# Reading a minibinder's interface with a peroxiredoxin

The target is a thioredoxin-dependent peroxiredoxin from the Bacteroidota/Chlorobiota group: MRAGEIAPNFILKDERGNDFELYAHLDKKILLAFYPKDDTPVCSTQLGDYNKNLDDFLKIGINIIGINIDSVESHLLFSEKLKLKFPLLADVDKKISKLYGALNLFNMNKRMIVLIDNNKNIVWVESTFPFAYLNSEEILKKVKLFYSKEMT

The starting design is a 63-residue minibinder: SNILEQIKENFKKLKKAHKNGDAKKVMKTGKKLSDLLIEALDKGLMSEEEFMKDMKIVMALSQ

Folding the sequences together gives this model.
């Protein structure tokens, strides 16, 4: 997926087993954070950073949603360990990760963010190797630039 | 030491950092290993099959 494309809809279970449908939650922008695996050092640091700074995202109209191929049960344990205030979606059959281009050559989740606006448009896609991530400060700075350019 | 020896050394470091939950060391060592593997492939010191196998391990341990 790339900027300018329409984000495909999906329905996935969150960490509590409830259905999450993308198109039903676009009253705010969504930062969709694909991450490799629950309860690993870099993923814990990444999601912990987003959780710590969640209010800054909410202030500019962005909800954060985590997604990978681990189970609902794994997500619940990980969410409770980090005390996450945002959902983790279970893409166990890899269908949504594949649809978004969030699988690497080894069929594992990339570390990838997708910013989706209120109109289902993909505004930004960024991926990194598993050993790197974009932190909250970097993301917020980039988002502000995107919306500055749109005002011209 | 040569590139192949550095790869072996950094795999040991990455495995230890991953086991210990040391995210900063995982990120630093994972990047170093990725760079070393790419250089080894580019210089013909490693086959494409060997490169893909080792890179998969680096990606898995760098999470």
């Amino acid at each position: 997926m790339r900027a300018g494309e329409i984000a495909p809809n999906f329905i996935l279970k969150d960490e509590r087993g409830n259905d999450f449908e993308l198109y039903a939650h676009l009253d705010k922008k969504i930062l969709l954070a694909f991450y490799p695996k629950d309860d690993t050092p870099v993923c814990s640091t990444q999601l912990g950073d987003y959780n710590k700074n969640l209010d800054d995202f909410l202030k500019i109209g962005i909800n954060i949603i985590g997604i990978n191929i681990d189970s609902v049960e794994s997500h619940l344990l990980f969410s409770e360990k980090l005390k996450l205030k945002f959902p983790l979606l279970a893409d166990v059959d890899k269908k949504i990760s594949k649809l978004y281009g969030a699988l690497n050559l080894f069929n594992m989740n990339k570390r990838m963010i997708v910013l989706i606006d209120n109109n289902k448009n993909i505004v930004w896609v960024e991926s990194t190797f598993p050993f790197a991530y974009l932190n909250s400060e970097e993301i917020l700075k980039k988002v502000k630039l995107f919306y500055s350019k749109e005002m011209t | 030491s040569n590139i192949l020896e550095q790869i072996k050394e950094n795999f040991k470091k990455l495995k230890k950092a991953h086991k210990n939950g040391d995210a900063k060391k995982v990120m630093k060592t994972g990047k170093k290993l990725s760079d070393l593997l790419i250089e080894a492939l580019d210089k013909g010191l490693m086959s494409e099959e060997e490169f893909m196998k080792d890179m998969k391990i680096v990606m898995a341990l760098s999470q």

The site is largely hydrophobic. One part comprises the target's Pro36 and Thr40 and the start of a helix bearing Pro41, Val42 and Cys43. The other is made of loops carrying Leu105, Phe106, Phe129, Pro130, Phe131 and Tyr133. The starting binder meets these with its second and third helices and its C-terminal residue.

All structures and effects on binding described here are computed, not measured. Every mutation is in the binder, and each candidate is built on the running best, initially the starting design.

## Candidate 1

Met59→Gly replaces a third-helix residue that rests against the target's Phe129 and Pro130. Does it hurt predicted binding?

Yes, binding is expected to suffer, and Met59 stays. Glycine only grazes Pro130, and the binder's Val26 also loses contact with the target's Pro41. Lost hydrophobic surface and glycine's poor helix propensity are both likely causes.

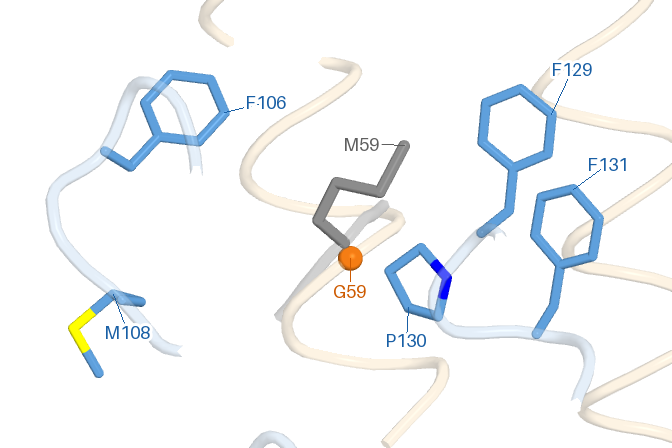
Met59→Gly, with the old side chain in gray, the new residue in orange and the target's Phe106, Met108, Phe129, Pro130 and Phe131 in blue. Throughout, dashed lines are the polar contacts of just the one model drawn; the text counts only contacts that most of the models share.

## Candidate 2

Val26→Trp + Ser34→His + Met52→Glu alters residues that touch, respectively, the target's Pro41 and Val42, its Phe131, and its Leu105 and Phe106. Would this variant be preferred over the running best?

No, the running best is predicted to bind far better and is retained. The variant cannot be placed reliably on the target. Bulk at 26 or charge at 52 could be responsible, but this combination cannot separate the mutations.

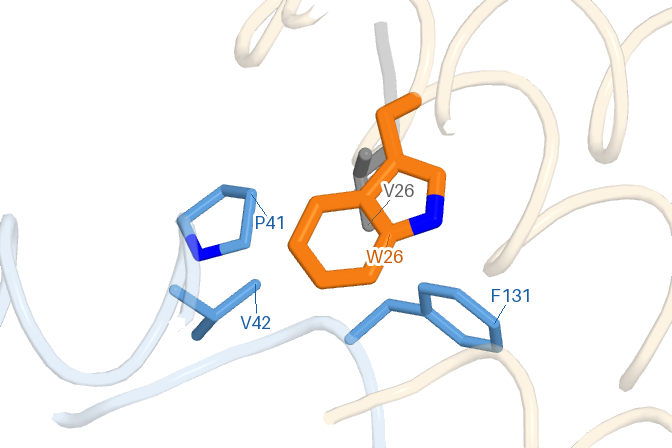
Val26→Trp beside the target's Pro41, Val42 and Phe131.

## Candidate 3

Assume Gly21→Thr + Ala23→Val + Ser62→Val is introduced. The binder's Gly21 skims the target's Pro41, Ala23 sits against that proline, and Ser62 meets the target's Pro130 and Phe131. Is binding predicted to drop?

Yes, steeply, so none is kept. No trustworthy bound structure emerges. All three replacements are β-branched and may crowd positions that held small residues, though there are no contacts to confirm this.

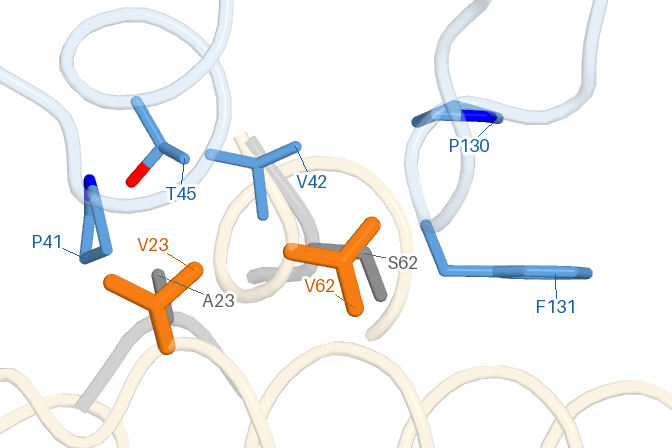
Ser62→Val and Ala23→Val with the target's Pro41, Val42, Pro130 and Phe131.

## Candidate 4

Lys56→Glu + Ser62→Leu + Gln63→Lys changes the binder's C-terminal stretch. Lys56 lies against the target's Phe106, and Ser62 against its Pro130 and Phe131. Gln63 touches the target's Pro36 and Thr40, and its backbone hydrogen-bonds to Thr40 and the backbones of Val42 and Cys43. How well does the mutated binder bind?

Much less well, by prediction, and the running best stands. Its position on the target becomes uncertain. One possibility is that a large residue at 62 displaces the neighboring hydrogen bonds.

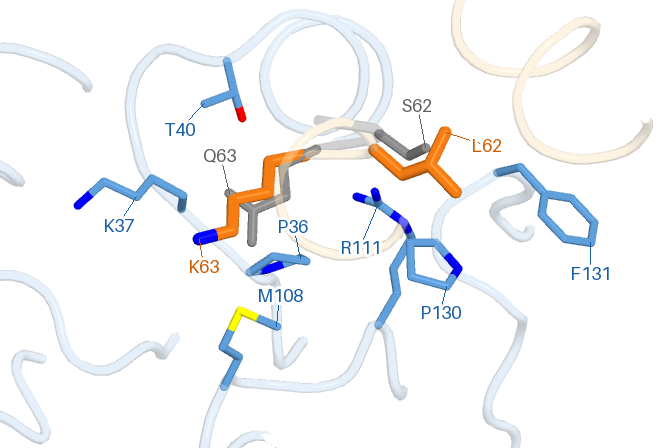
Gln63→Lys and Ser62→Leu near the target's Pro36, Thr40, Arg111, Pro130 and Phe131.

## Candidate 5

Ala23→Val + Lys31→Arg + Lys56→Arg replaces residues contacting the target's Pro41, Phe131 and Phe106, respectively. Which word fits its predicted binding: stronger or weaker?

Weaker, so it is set aside. Both arginines keep the lysines' partners. Val23 now reaches the target's Val42 as well as Pro41, while the binder's Val26 loses both. This suggests that extra bulk at 23 pushes Val26 away, although the mutation is not isolated.

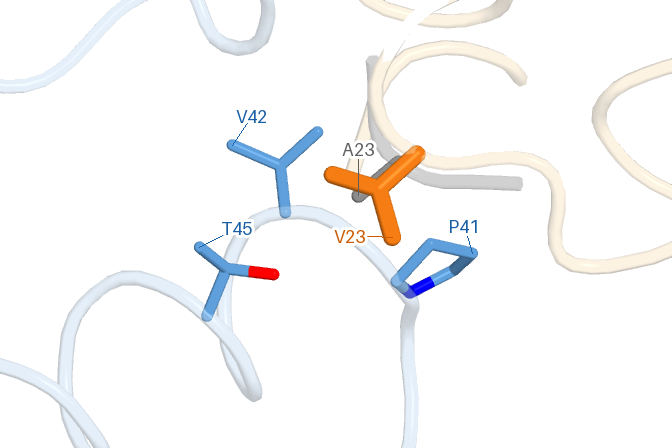
Ala23→Val next to the target's Pro41, Val42 and Thr45.

## Candidate 6

Met59→Tyr puts an aromatic ring where methionine touches the target's Phe129 and Pro130. Is binding preserved?

Yes, predicted binding is essentially unchanged, and the running best stays. Tyrosine keeps those partners and adds the target's Phe106, while the binder's Gln63 picks up the target's Lys37. The ring seems a fair substitute for methionine on this nonpolar surface, but the added contacts bring no clear gain.

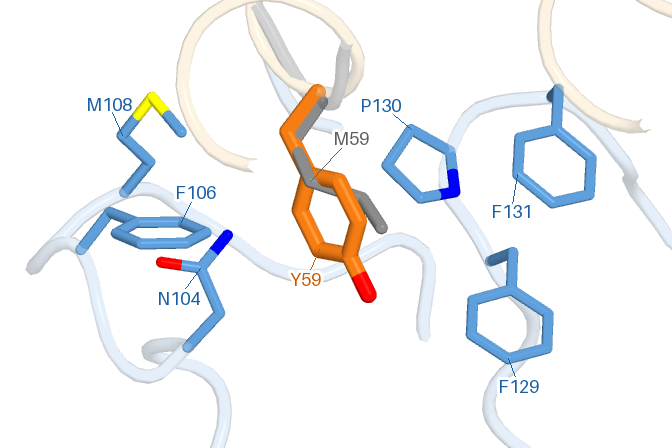
Met59→Tyr among the target's Phe106, Met108, Phe129 and Pro130.

## Candidate 7

Lys56→Tyr + Ser62→Lys + Gln63→Met replaces the lysine on the target's Phe106, the serine on its Pro130 and Phe131, and the glutamine bonded to its Thr40, Val42 and Cys43. Does that hurt binding?

Yes, modelled binding suffers badly, and nothing carries forward. The complex is too uncertain to interpret. As in candidates 3 and 4, position 62 has grown, which hints at limited room there without proving it.

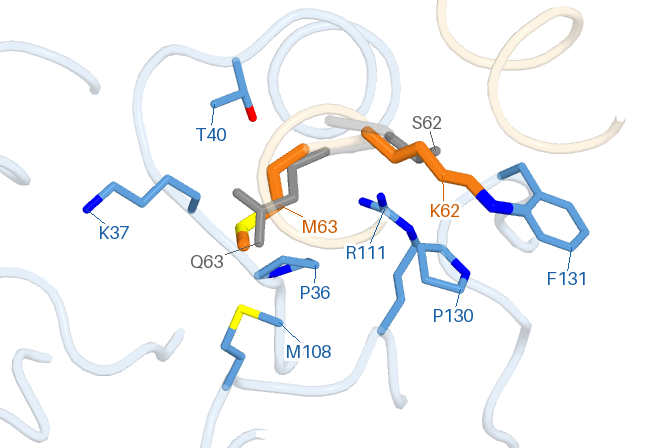
Gln63→Met and Ser62→Lys near the target's Pro36, Thr40, Arg111, Pro130 and Phe131.

## Candidate 8

Ser34→His changes a second-helix residue that touches the target's Phe131. Would this variant be preferred for engaging the target?

Yes, it is predicted to bind better and becomes the running best. His34 contacts the target's Phe129 as well as Phe131, although the binder's Met52 loses the target's Leu105. The imidazole ring probably covers aromatic surface that serine is too short to reach. Candidate 2 included this same mutation, so its companions apparently masked the benefit.

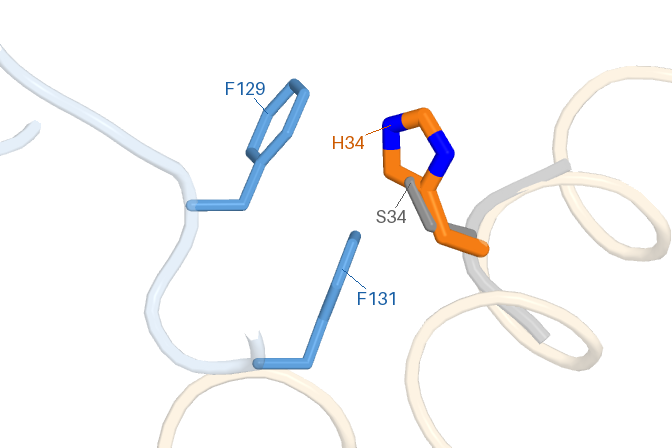
Ser34→His with the target's Phe129 and Phe131.

## Candidate 9

Assume Met59→Arg is introduced, replacing the methionine against the target's Phe129 and Pro130. Is binding predicted to drop?

Yes, sharply, and Met59 is retained. Arginine touches the target's Phe106, Phe129 and Pro130, just as tyrosine does in candidate 6, so the contacts alone do not explain the difference. The likely cost is removing water from a charged group among nonpolar neighbors.

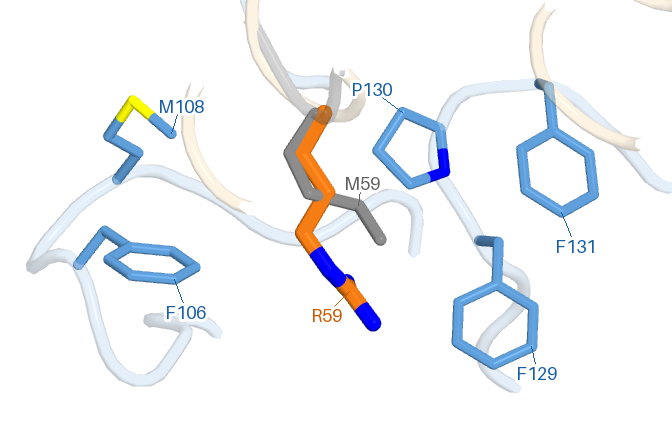
Met59→Arg among the target's Phe106, Met108, Phe129 and Pro130.

## Candidate 10

Lys31→Arg exchanges one basic residue for another alongside the target's Phe131. After this mutation, how well does the binder bind?

About as well as before, by prediction, so Lys31 stays. Arginine lies against the same ring and finds no new partner. Either long side chain appears able to supply this contact.

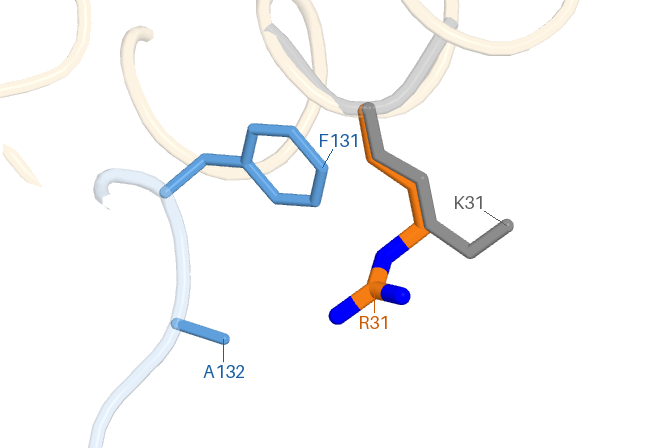
Lys31→Arg beside the target's Phe131 and Ala132.

## Candidate 11

Val26→Trp, now on its own, replaces the valine nestled against the target's Pro41 and Val42. Is predicted binding stronger or weaker?

Far weaker, and Val26 remains. No dependable binding arrangement is found. Tryptophan is hydrophobic but probably too large for the space valine occupies. This mutation could by itself account for the result of candidate 2.

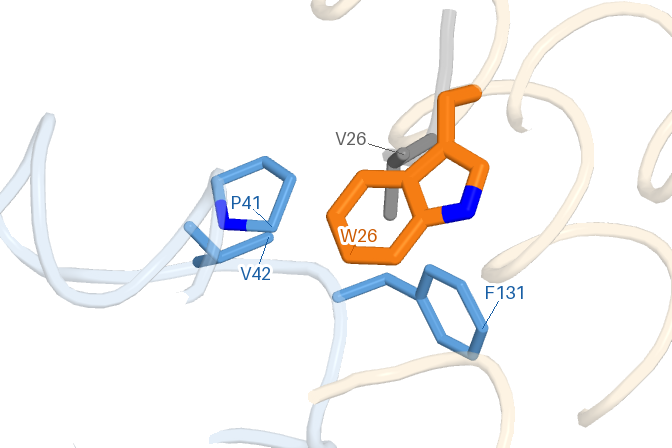
Val26→Trp with the target's Pro41, Val42 and Phe131.

## Candidate 12

Consider Met55→Arg + Lys56→Arg + Ser62→Gly. In the running best, Met55 only brushes the target's Phe106, Lys56 rests on that ring, and Ser62 meets the target's Pro130 and Phe131. Is binding preserved?

No, predicted binding is reduced, and the candidate is dropped. Arg56 keeps Phe106, while Arg55 skims it and the target's Phe129. Gly62 trades serine's packing for a hydrogen bond between its backbone and that of Phe131. The binder's His18 and Val58 gain contacts with the target's Pro41 and Phe131, respectively. Charge at 55 or flexibility at 62 may outweigh these additions.

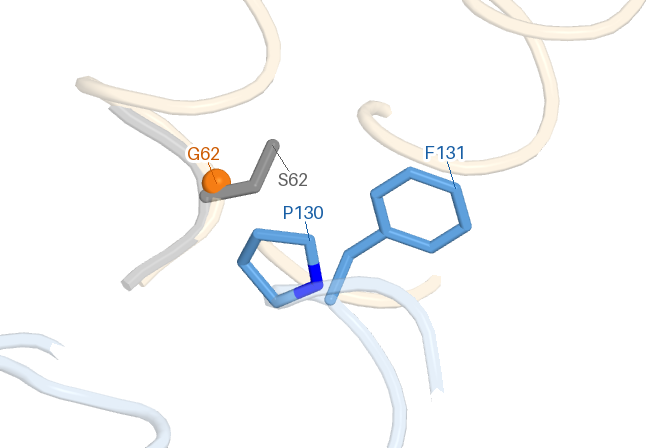
Ser62→Gly beside the target's Pro130 and Phe131.

## Candidate 13

His34→Phe + Met55→Trp + Ala60→Leu replaces the histidine on the target's Phe129 and Phe131, a methionine just reaching its Phe106, and an alanine just reaching its Met108. Does this hurt binding?

No, the predicted effect is essentially neutral, and the running best is unchanged. Phe34 and Trp55 both contact Phe129 and Phe131, and Leu60 settles against Met108. The binder's Met59 exchanges Phe129 for the target's Asn104, and Gln63 gains the target's Lys37. The larger side chains may partly compete for surface that is already covered.

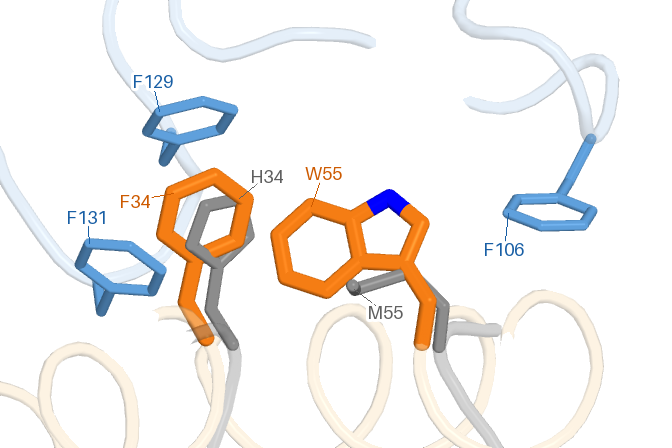
His34→Phe and Met55→Trp with the target's Phe106, Phe129 and Phe131.

## Candidate 14

Consider Glu5→Arg + His18→Phe + Met59→Tyr. In the binder's first helix, Glu5 has no lasting target contact and His18 grazes the target's Thr40 and Pro41. Met59 lies on the target's Phe129 and Pro130. Would this variant be preferred?

Yes, it is predicted to bind better, and all three mutations join His34 in the running best. Phe18 sits against Thr40 and Pro41, Tyr59 meets the target's Phe106, Met108 and Pro130, and Arg5 finds no steady partner. Phe18 is a plausible contributor, since aromatic rings pack well against proline and Tyr59 alone is neutral in candidate 6. Still, no single mutation can be credited.

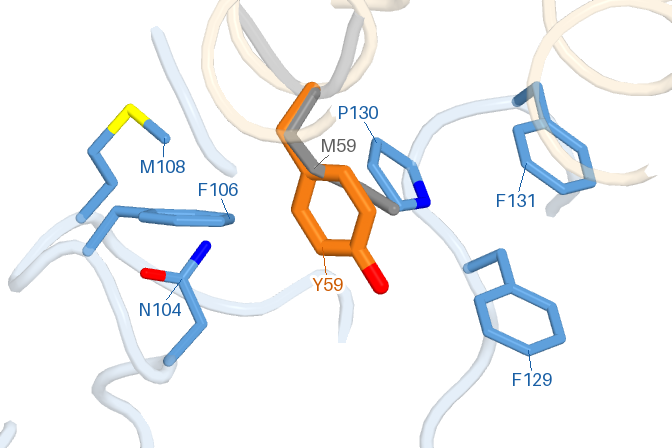
Met59→Tyr near the target's Asn104, Phe106, Met108 and Pro130.

## Candidate 15

Assume Gln63→Ala is introduced. The binder's terminal glutamine touches the target's Pro36 and Thr40, with backbone hydrogen bonds to Thr40, Val42 and Cys43. Is binding predicted to drop?

No, it is predicted to rise, and Ala63 enters the running best. Alanine gives up Pro36 and the bond to Cys43, but still touches Thr40 and keeps the bonds to Thr40 and Val42. The backbone of the binder's Ser62 gains a hydrogen bond to the target's Arg111. A smaller side chain may let the terminus settle more favorably.

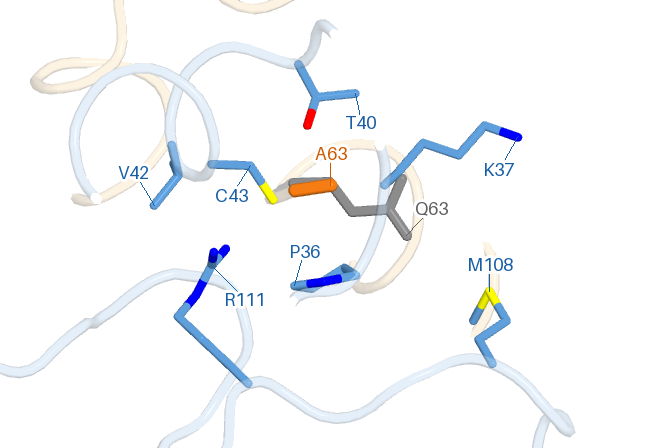
Gln63→Ala with the target's Pro36, Thr40, Val42, Cys43 and Arg111.

## Candidate 16

Phe18→Tyr + Tyr59→Glu + Ala63→Asp alters the ring on the target's Thr40 and Pro41, the ring on its Phe106 and Pro130, and the terminus bonded to its Thr40 and Val42. How well does the binder bind afterward?

It is expected to bind much less well, so the running best holds. Tyr18 and Glu59 keep their predecessors' partners, Glu59 adds a hydrogen bond to the target's Asn104, and Asp63 regains the target's Pro36 and Cys43. The contacts alone do not explain the loss. Partly burying two carboxylates may cost more than the hydrogen bonds repay.

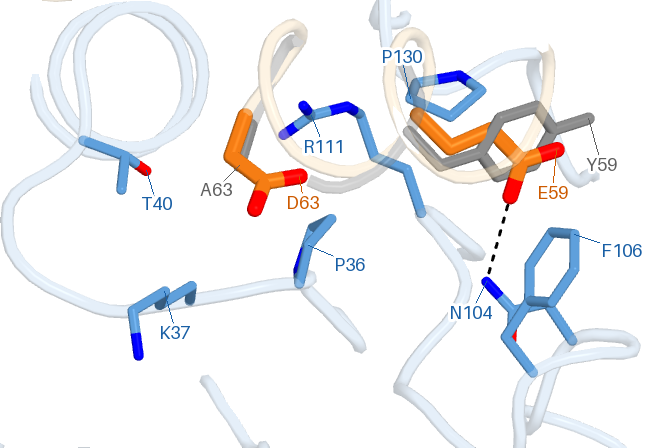
Ala63→Asp and Tyr59→Glu near the target's Pro36, Thr40, Asn104, Phe106 and Pro130.

## Candidate 17

Gly21→Ala adds a methyl group to a binder loop that lightly touches the target's Pro41. Is predicted binding stronger or weaker?

Neither; it is about equal, and Gly21 stays. Alanine likewise only skims Pro41, while the binder's Ala63 gains contact with the target's Pro36. Position 21 seems too peripheral for a methyl group to matter.

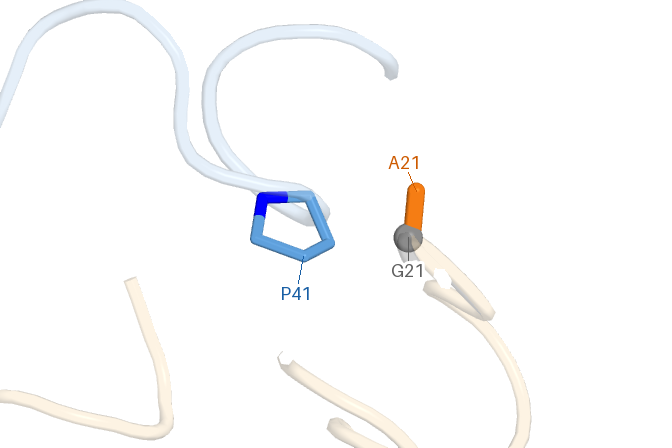
Gly21→Ala beside the target's Pro41.

## What this target wants from a binder

The overall best is candidate 15, which carries Glu5→Arg + His18→Phe + Ser34→His + Met59→Tyr + Gln63→Ala. Its interface is modelled with confidence, and its predicted binding is far better than the starting design's.

Its sequence is: SNILRQIKENFKKLKKAFKNGDAKKVMKTGKKLHDLLIEALDKGLMSEEEFMKDMKIVYALSA

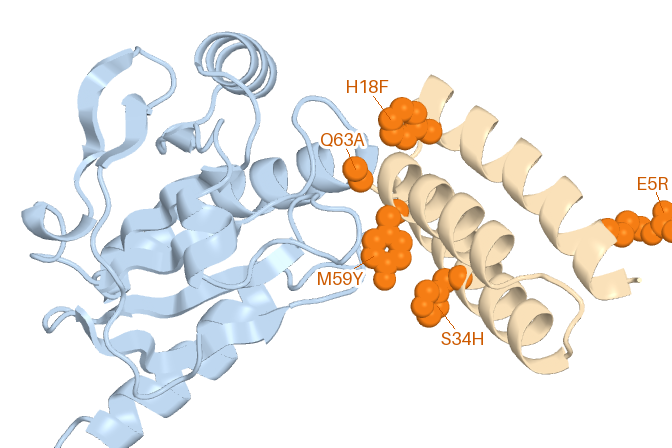
The whole final complex, with the target pale blue, the binder pale orange and the side chains that differ from the start as orange spheres.

Around the target's Thr40, Pro41 and Val42, the predictions favor compact nonpolar residues at binder positions 23 and 26. Phenylalanine at 18 fits here too, though it is only tested in combination. The binder's Met27, never varied, bridges from the target's Val42 to its Phe131 and Tyr133.

Over the target's Phe129 and Phe131, they favor a ring at binder position 34, with histidine the best supported, and accept lysine or arginine at 31. Position 59 suits a large uncharged side chain, methionine or tyrosine, against the target's Pro130. The binder's Met52, Met55 and Lys56 help cover the target's Phe106.

At the binder's C-terminus, they favor the small residues Ser62 and Ala63, whose backbones hydrogen-bond to the target's Arg111, Thr40 and Val42.

The predictions argue directly against tryptophan at 26 and glycine or arginine at 59. With less certainty, because the evidence comes from combined mutations, they also discourage enlarging Ala23, replacing Ser62, and placing acidic residues at 59 or 63.